Substitutions in a nanobody against a YokE-like PH domain

The target was a YokE-like PH domain-containing protein from Chloroflexota.

Target sequence, possibly one domain of the protein: MATSFAETLDQVIVLFQAAFSHPVILRREERPQVAILEMSGDYGLCQVHLREIWRADGSRKYAYYVLNQSNIIVGFDNAADPRALRLKYGKDFVLHRLELIPHYHTEDKSTIELTQEMDCAAFIAWLKNNLPYVSNSGE

Starting nanobody, numbered sequentially along the chain: QVQLQESGGGLVQPGGSLRLSCAASGDISKFLLTGWYRQSPGKQRELVATIFSSGNTKHVYSVKGRFTISRENAKNAWYLQMNSLKPEDTGVYYCHALPRPLRGSWGQGTQVTVSS

Structure prediction before any mutation:
């Protein structure tokens, strides 16, 4: 069964609110053909940002950012970035110019590499595994 | 695989100072971040301080003003200067790095004991 946009948005919001301090919904929009969610929060000594766009055709565009003072430490997204497409397709990347392609990048395009596709749960798991942090109220 | 090695731990009296060092096998100027964690007896490993790829440093509230993280890219090393040490700072200190998103790296740990 297909999950509605409202259910999808709510599931991500619940996950984000449970994982991060001071969660803020920066943008929540729901239209017949598209749903958009943008959130920010704190994780340890970093800030995190989430952006999700779901379309009625089943496609999903995402960006998950770990930040310090507005600088991107690492961003995981699947935008059709020409640099990421070139890594996958070489000279043929022009034939794929609109393809969503999972990758990560660092601040100001200094590093970019292909990744597996991510969702909010995978991003949270990645943080816990690679940047462990226990809040003051946790064990 | 990046290898990390701590040094500089030891026994010190309250109010004393120690300087921890971490040496890395890779070019730390390309790391996403480097930092220090610590683990006190009976507790989970907790974050102490981080140097981000931008060069910015941050410290958790409990050590701010007493501890200072720094790095020397030319030596592939970073440090934790610990001043005004308290008994609650006792624990095993681990250097930590995130060279790439796929995998973080940890040192073996160095014991810091603050006791009279």
């Amino acid at each position: 069964m297909a999950t509605s946009f409202a259910e999808t948005l709510d599931q991500v919001i619940v996950l984000f609110q449970a994982a991060f301090s001071h969660p803020v919904i920066l943008r929540r929009e729901e239209r017949p053909q598209v749903a958009i969610l943008e959130m920010s929060g704190d994780y340890g000594l970093c800030q995190v940002h989430l952006r999700e766009i779901w379309r009625a055709d089943g496609s999903r565009k995402y960006a998950y950012y770990v930040l310090n003072q507005s600088n991107i430490i690492v961003g995981f997204d699947n935008a059709a970035d020409p640099r990421a497409l070139r890594l996958k397709y070489g000279k043929d990347f022009v034939l794929h110019r609109l393809e969503l392609i999972p990758h990560y990048h660092t601040e100001d395009k200094s590093t970019i590499e292909l990744t597996q596709e991510m969702d909010c749960a995978a991003f949270i798991a990645w943080l816990k595994n690679n940047l462990p942090y226990v809040s003051n109220s946790g064990e | 695989q990046v290898q990390l090695q701590e040094s500089g731990g030891g026994l010190v009296q309250p109010g004393g100072s120690l300087r921890l060092s971490c040496a890395a096998s890779g070019d730390i100027s390309k790391f996403l971040l480097t930092g220090w964690y610590r683990q006190s007896p009976g507790k989970q490993r907790e974050l102490v301080a981080t140097i981000f790829s931008s060069g910015n440093t941050k410290h958790v509230y409990s050590v701010k003003g007493r501890f200072t993280i720094s790095r020397e890219n030319a030596k592939n090393a970073w440090y934790l200067q610990m001043n005004s040490l308290k008994p609650e700072d006792t624990g095993v200190y681990y250097c930590h790095a995130l060279p790439r998103p796929l995998r973080g790296s940890w040192g073996q740990g160095t014991q810091v004991t603050v006791s009279s």

Every structure and outcome here reflects a computed view of the interface, and none was measured at the bench.

Round 1 made the substitution T34M in CDR1, where Thr34 had no stable contact with the target. The result was a predicted gain over the starting design, and the variant became the reference, the design on which further substitutions were made. Met34 made no stable contact either, so the contacts did not explain the gain.

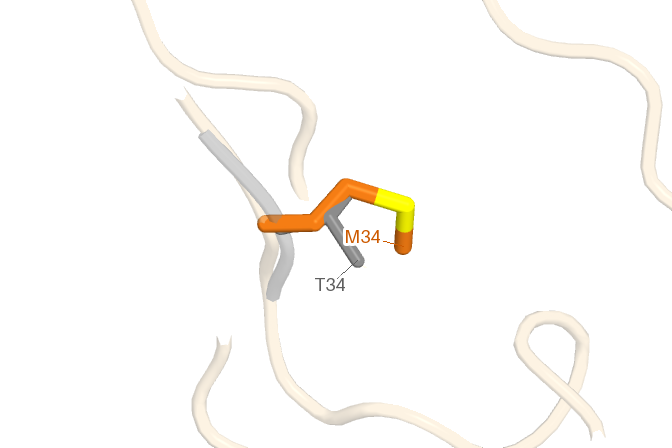
T34M, with the old side chain gray and the new one orange; target residues, blue in close-ups, are too distant to appear here. Only one of the repeated predictions is pictured each time, with dashes for its possible hydrogen bonds; the text goes by what most predictions agree on, which may be fewer bonds.

Round 2 tried P101L in CDR3. Pro101 had rested against target Phe76, Tyr104 and Trp126, with a backbone hydrogen bond to Trp126. The predicted effect was positive, and the substitution was carried forward. Leu101 only grazed target Tyr104, while binder Arg100 traded its salt bridge with target Glu113 for hydrogen bonds to Tyr104 and Ser110. Removing proline's backbone constraint probably let the loop settle differently, since binder Leu102 now occupied the aromatic patch.

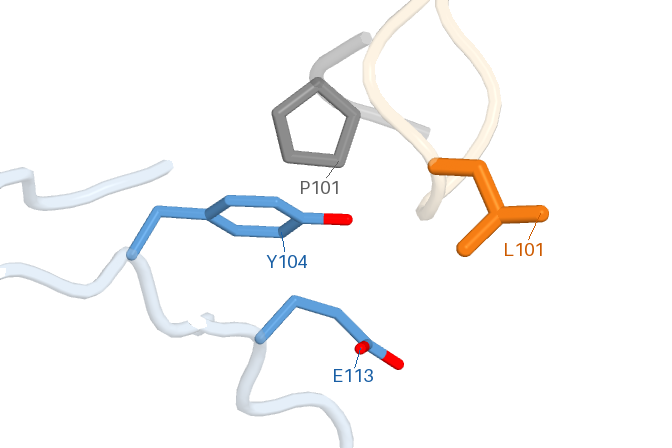
P101L with target Tyr104 and Glu113, the old binder laid onto the new pose.

Round 3 combined F52Y, N56S and G104S. In CDR2, Phe52 had packed against target Cys46, Asn68 and Ile73, and Asn56 had hydrogen-bonded to Asn68; in CDR3, the Gly104 backbone had bonded to target Asn130. The set was predicted to be tolerated, with no clear change, and the reference stayed. Those contacts survived, and Tyr52 and Ser104 added hydrogen bonds to the target's Leu45 backbone and Asn130, respectively. The new bonds may only have repaid the cost of displacing water.

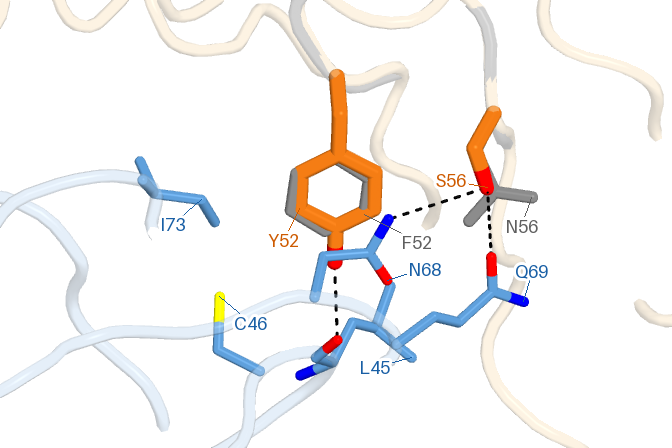
F52Y and N56S with target Leu45, Cys46, Asn68, Gln69 and Ile73.

Round 4 tested L102F. Leu102 had nestled against target Val74, Phe76 and Tyr104 on the strands and Trp126 on a helix. The substitution was computed to be strongly unfavorable and was dropped. Phe102 kept Tyr104 and Trp126 but lost Val74 and Phe76, suggesting that a flat ring fitted this patch less well than a branched side chain.

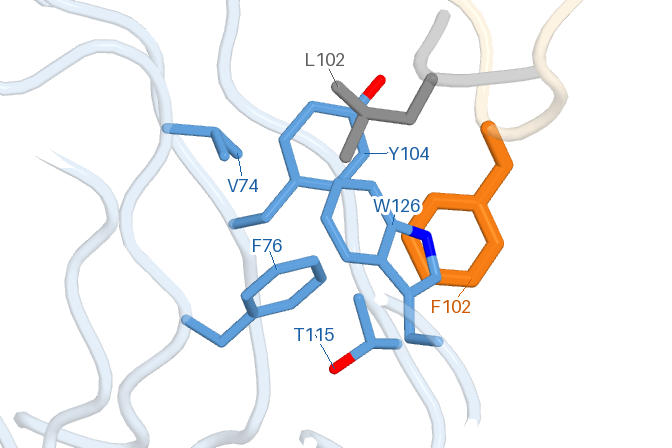
L102F with target Val74, Phe76, Tyr104 and Trp126.

Round 5 joined F52Y, R100F and R103K. Phe52 had touched target Cys46, Asn68 and Ile73, Arg100 had hydrogen-bonded to target Tyr104, Thr106 and Ser110, and Arg103 had brushed target Asn130. A large predicted loss followed. The variant could not be placed reliably on the target, leaving no contacts to interpret. Losing the polar side chain at binder position 100 was a plausible cause, but was not isolated.

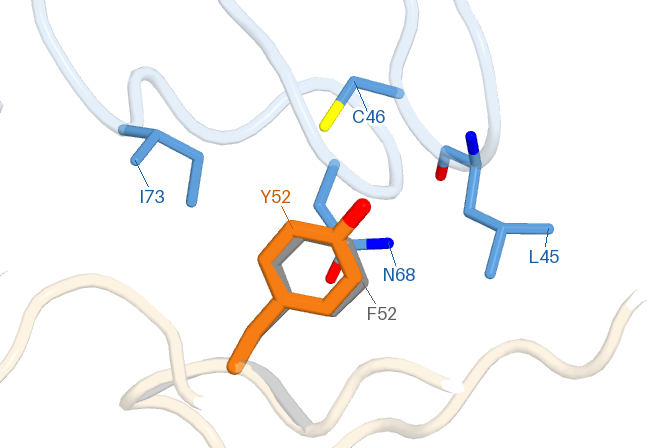
F52Y with target Leu45, Cys46, Asn68 and Ile73, the variant laid onto the earlier design's pose.

Round 6 made F52L alone, replacing the ring that lay against target Cys46, Asn68 and Ile73. This was predicted to impair binding severely. Leu52 reached only Ile73, and binder Asn56 lost its hydrogen bond to target Asn68. Leucine seemed too small to span the surface that the ring had covered.

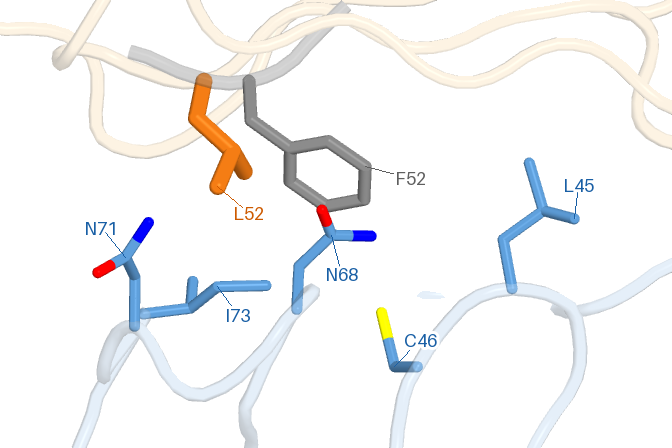
F52L with target Cys46, Asn68 and Ile73 among the residues drawn.

Round 7 introduced L32S in CDR1, where Leu32 had leaned on target Ile73 and Thr106. The predicted effect was strongly negative. Ser32 scarcely reached either residue, and several contacts elsewhere disappeared. A new hydrogen bond from binder Ser53 to target Glu107 apparently could not make up for the lost nonpolar packing.

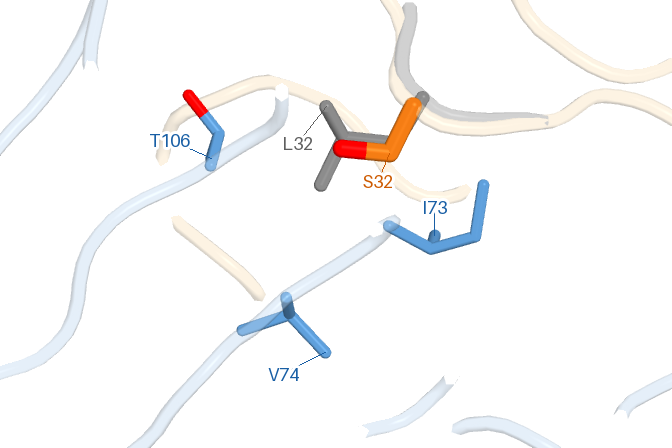
L32S with target Ile73, Val74 and Thr106.

Round 8 tested R100L. Arg100 had bonded to target Tyr104 through its backbone and to the target loop residues Thr106 and Ser110 through its side chain. The outcome was a predicted loss. Leu100 kept the backbone bond and packed against target Thr111, but had no polar tip to offer the loop's hydroxyl groups, which likely accounted for the cost.

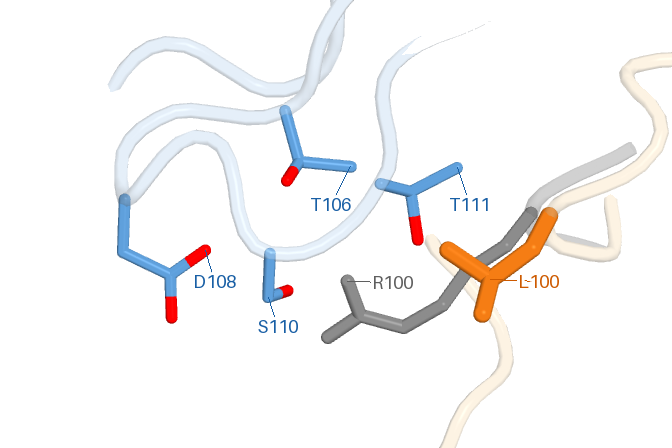
R100L with target Thr106, Asp108, Ser110 and Thr111.

Round 9 tried L98F in CDR3, where Leu98 had sat against target Trp126 and Leu131. It was predicted to be highly damaging, and the round 2 design remained the reference. No dependable arrangement of the complex emerged, so crowding by the larger ring could only be conjectured.

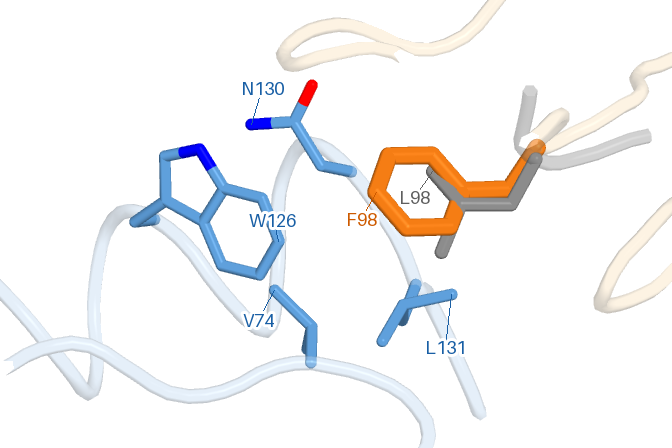
L98F with target Val74, Trp126, Asn130 and Leu131.

Round 10 combined R100K, L101T and R103K. Arg100 had bonded to target Tyr104, Thr106 and Ser110, whereas Leu101 and Arg103 had only skimmed target Tyr104 and Asn130, respectively. Together they were predicted to improve binding, and all three entered the reference. Lys100 kept the Tyr104 and Ser110 bonds, lost the one to Thr106 and lay against target Thr111; Thr101 and Lys103 remained peripheral. The contacts offered no clear explanation, and no single substitution could be credited.

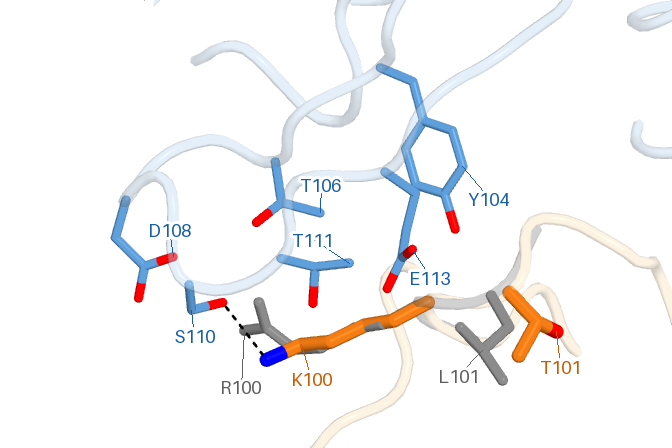
R100K and L101T with target Tyr104, Thr106, Ser110 and Thr111.

Round 11 made L33T, S54V and K58Y. Leu33 had packed against target Leu131 and Lys58 against target Leu45, while Ser54 had lightly touched target Asn68. The combination was computed to be very unfavorable. Thr33 and Tyr58 kept the same partners and Val54 grazed target Asn71, but binder His96 lost its bond to the target Asn130 backbone and binder Val60 left Leu45. The interface may have shifted, though the cause could not be assigned to one substitution.

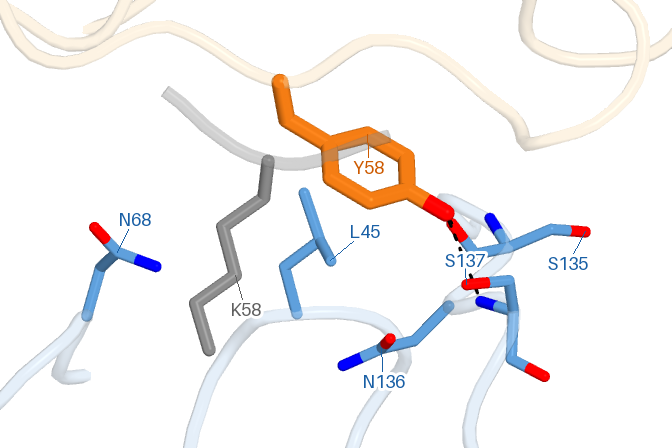
K58Y with target Leu45, Asn68, Ser135, Asn136 and Ser137.

Round 12 grouped L33E, H96A and L98Y. Leu33 had contacted target Leu131, His96 the backbone of target Asn130, and Leu98 target Trp126. The predicted loss was large, and the model found no trustworthy placement for the nanobody. A charge beside a nonpolar residue, a deleted hydrogen bond and added bulk could each have contributed.

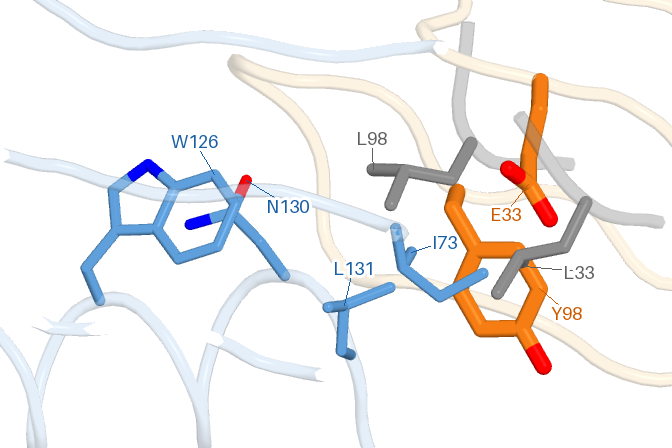
L98Y and L33E with target Ile73, Trp126, Asn130 and Leu131.

Round 13 tested T50M in CDR2, where Thr50 had just reached target Leu45. The predicted effect was about neutral, and the reference was retained. Met50 packed against target Leu45 and Leu131, but the extra contact may have been offset by the cost of ordering a flexible side chain.

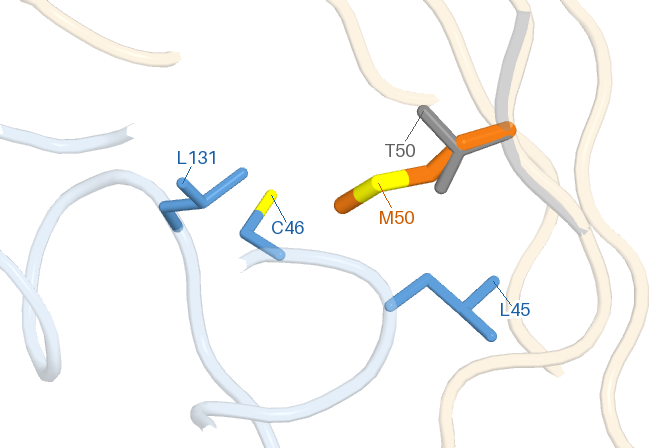
T50M with target Leu45, Cys46 and Leu131.

Round 14 made K100F. Lys100 had hydrogen-bonded to target Tyr104 and Ser110 and rested on Thr111. The substitution was computed to be unfavorable. Phe100 kept the backbone bond to Tyr104 and covered target Thr106 and Thr111, but lost Ser110. As with leucine in round 8, nonpolar contact seemed a poor exchange for hydrogen bonding to this loop.

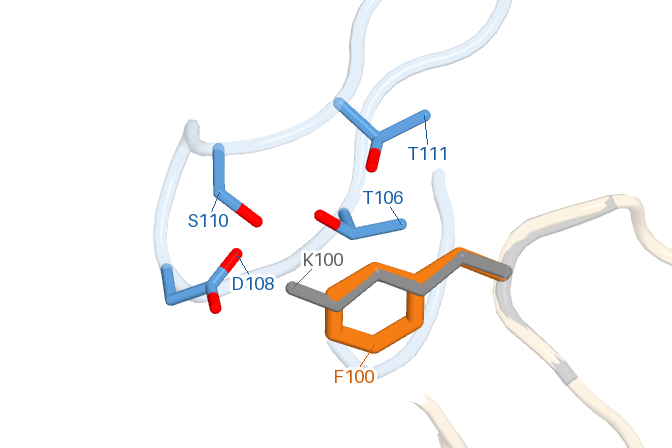
K100F with target Thr106, Asp108, Ser110 and Thr111.

Round 15 tried N56S alone. Asn56 had hydrogen-bonded to target Asn68 and Gln69. Predicted binding was essentially unchanged, and the reference kept asparagine. Ser56 hardly touched Asn68, but binder Lys58 formed a hydrogen bond to it, perhaps compensating.

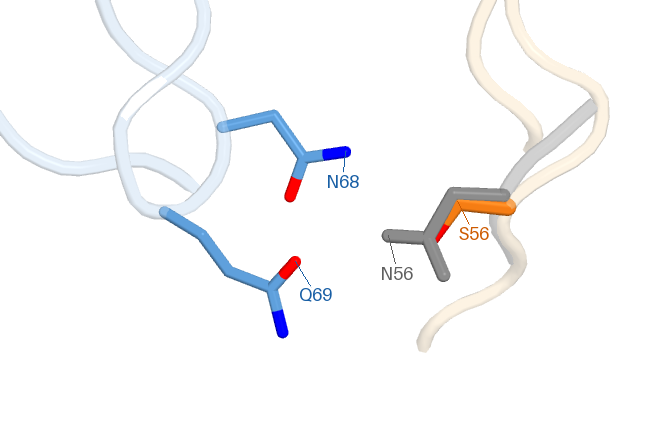
N56S with target Asn68 and Gln69.

Round 16 combined L32V, K58V and K103D. Leu32 had met target Ile73 and Thr106, Lys58 had lain along target Leu45, and Lys103 had brushed target Asn130. The set was predicted to be severely damaging. Val32 lost Ile73, while Val58 and Asp103 kept their predecessors' contacts. Binder Leu47, Phe52 and Asn56 also lost contacts with target Leu45, Cys46 and Asn68, respectively. Shortening position 32 echoed round 7, although the other substitutions may have shared the blame.

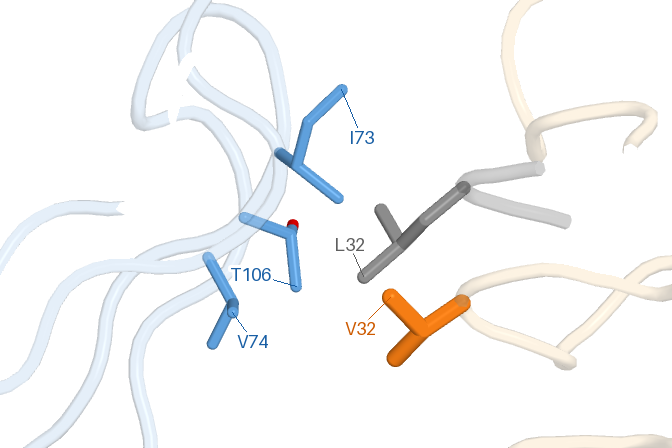
L32V with target Ile73, Val74 and Thr106.

Round 17 tested F52M, again replacing the ring against target Cys46, Asn68 and Ile73. A large predicted loss resulted. Met52 touched only Asn68, and binder Asn56 lost its bond to that residue. With leucine also unfavorable and tyrosine tolerated in round 3, the site appeared to need an aromatic ring.

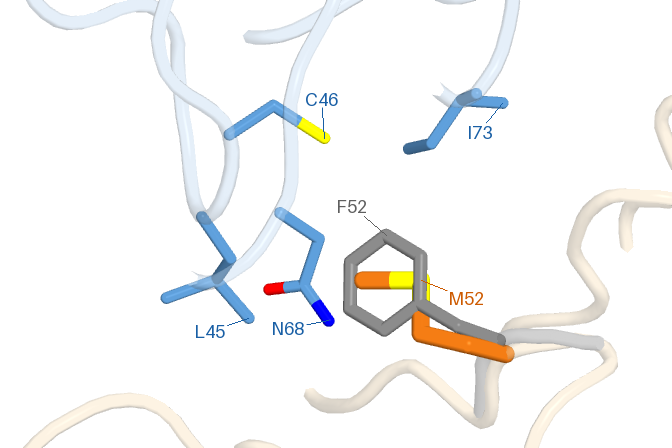
F52M with target Leu45, Cys46, Asn68 and Ile73.

The best design was the round 10 reference, carrying T34M, R100K, P101T (by way of leucine) and R103K. It showed a large predicted gain over the start, and its interface was modelled with confidence.

Final sequence: QVQLQESGGGLVQPGGSLRLSCAASGDISKFLLMGWYRQSPGKQRELVATIFSSGNTKHVYSVKGRFTISRENAKNAWYLQMNSLKPEDTGVYYCHALPKTLKGSWGQGTQVTVSS

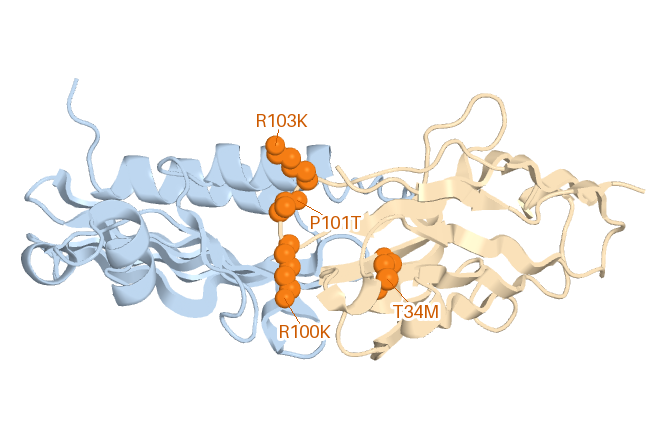
The final complex, target pale blue and binder pale orange, with side chains that differ from the start as orange spheres.

Overall, the predictions favored closely fitted nonpolar side chains on the binder: Leu32 against target Ile73 and Thr106, an aromatic ring at 52 across target Cys46, Asn68 and Ile73, Leu98 against target Trp126, and Leu102 in the target's Val74, Phe76, Tyr104 and Trp126 patch. At binder position 100 they favored lysine or arginine, able to hydrogen-bond to the target's Ser110 loop. They also preferred methionine to threonine at 34 and a replacement for proline at 101.

The binder's framework contributed through Tyr37 and Trp106 on target Pro132 and Leu47 and Val60 on target Leu45, though none of these was varied. Binder Leu33, Lys58 and His96 changed only within unfavorable combinations, so keeping them was the cautious choice, while positions 50, 56 and 104 showed some latitude. The predictions argued against enlarging Leu98 or Leu102 to rings, shortening Leu32, removing the ring at 52, or making position 100 nonpolar.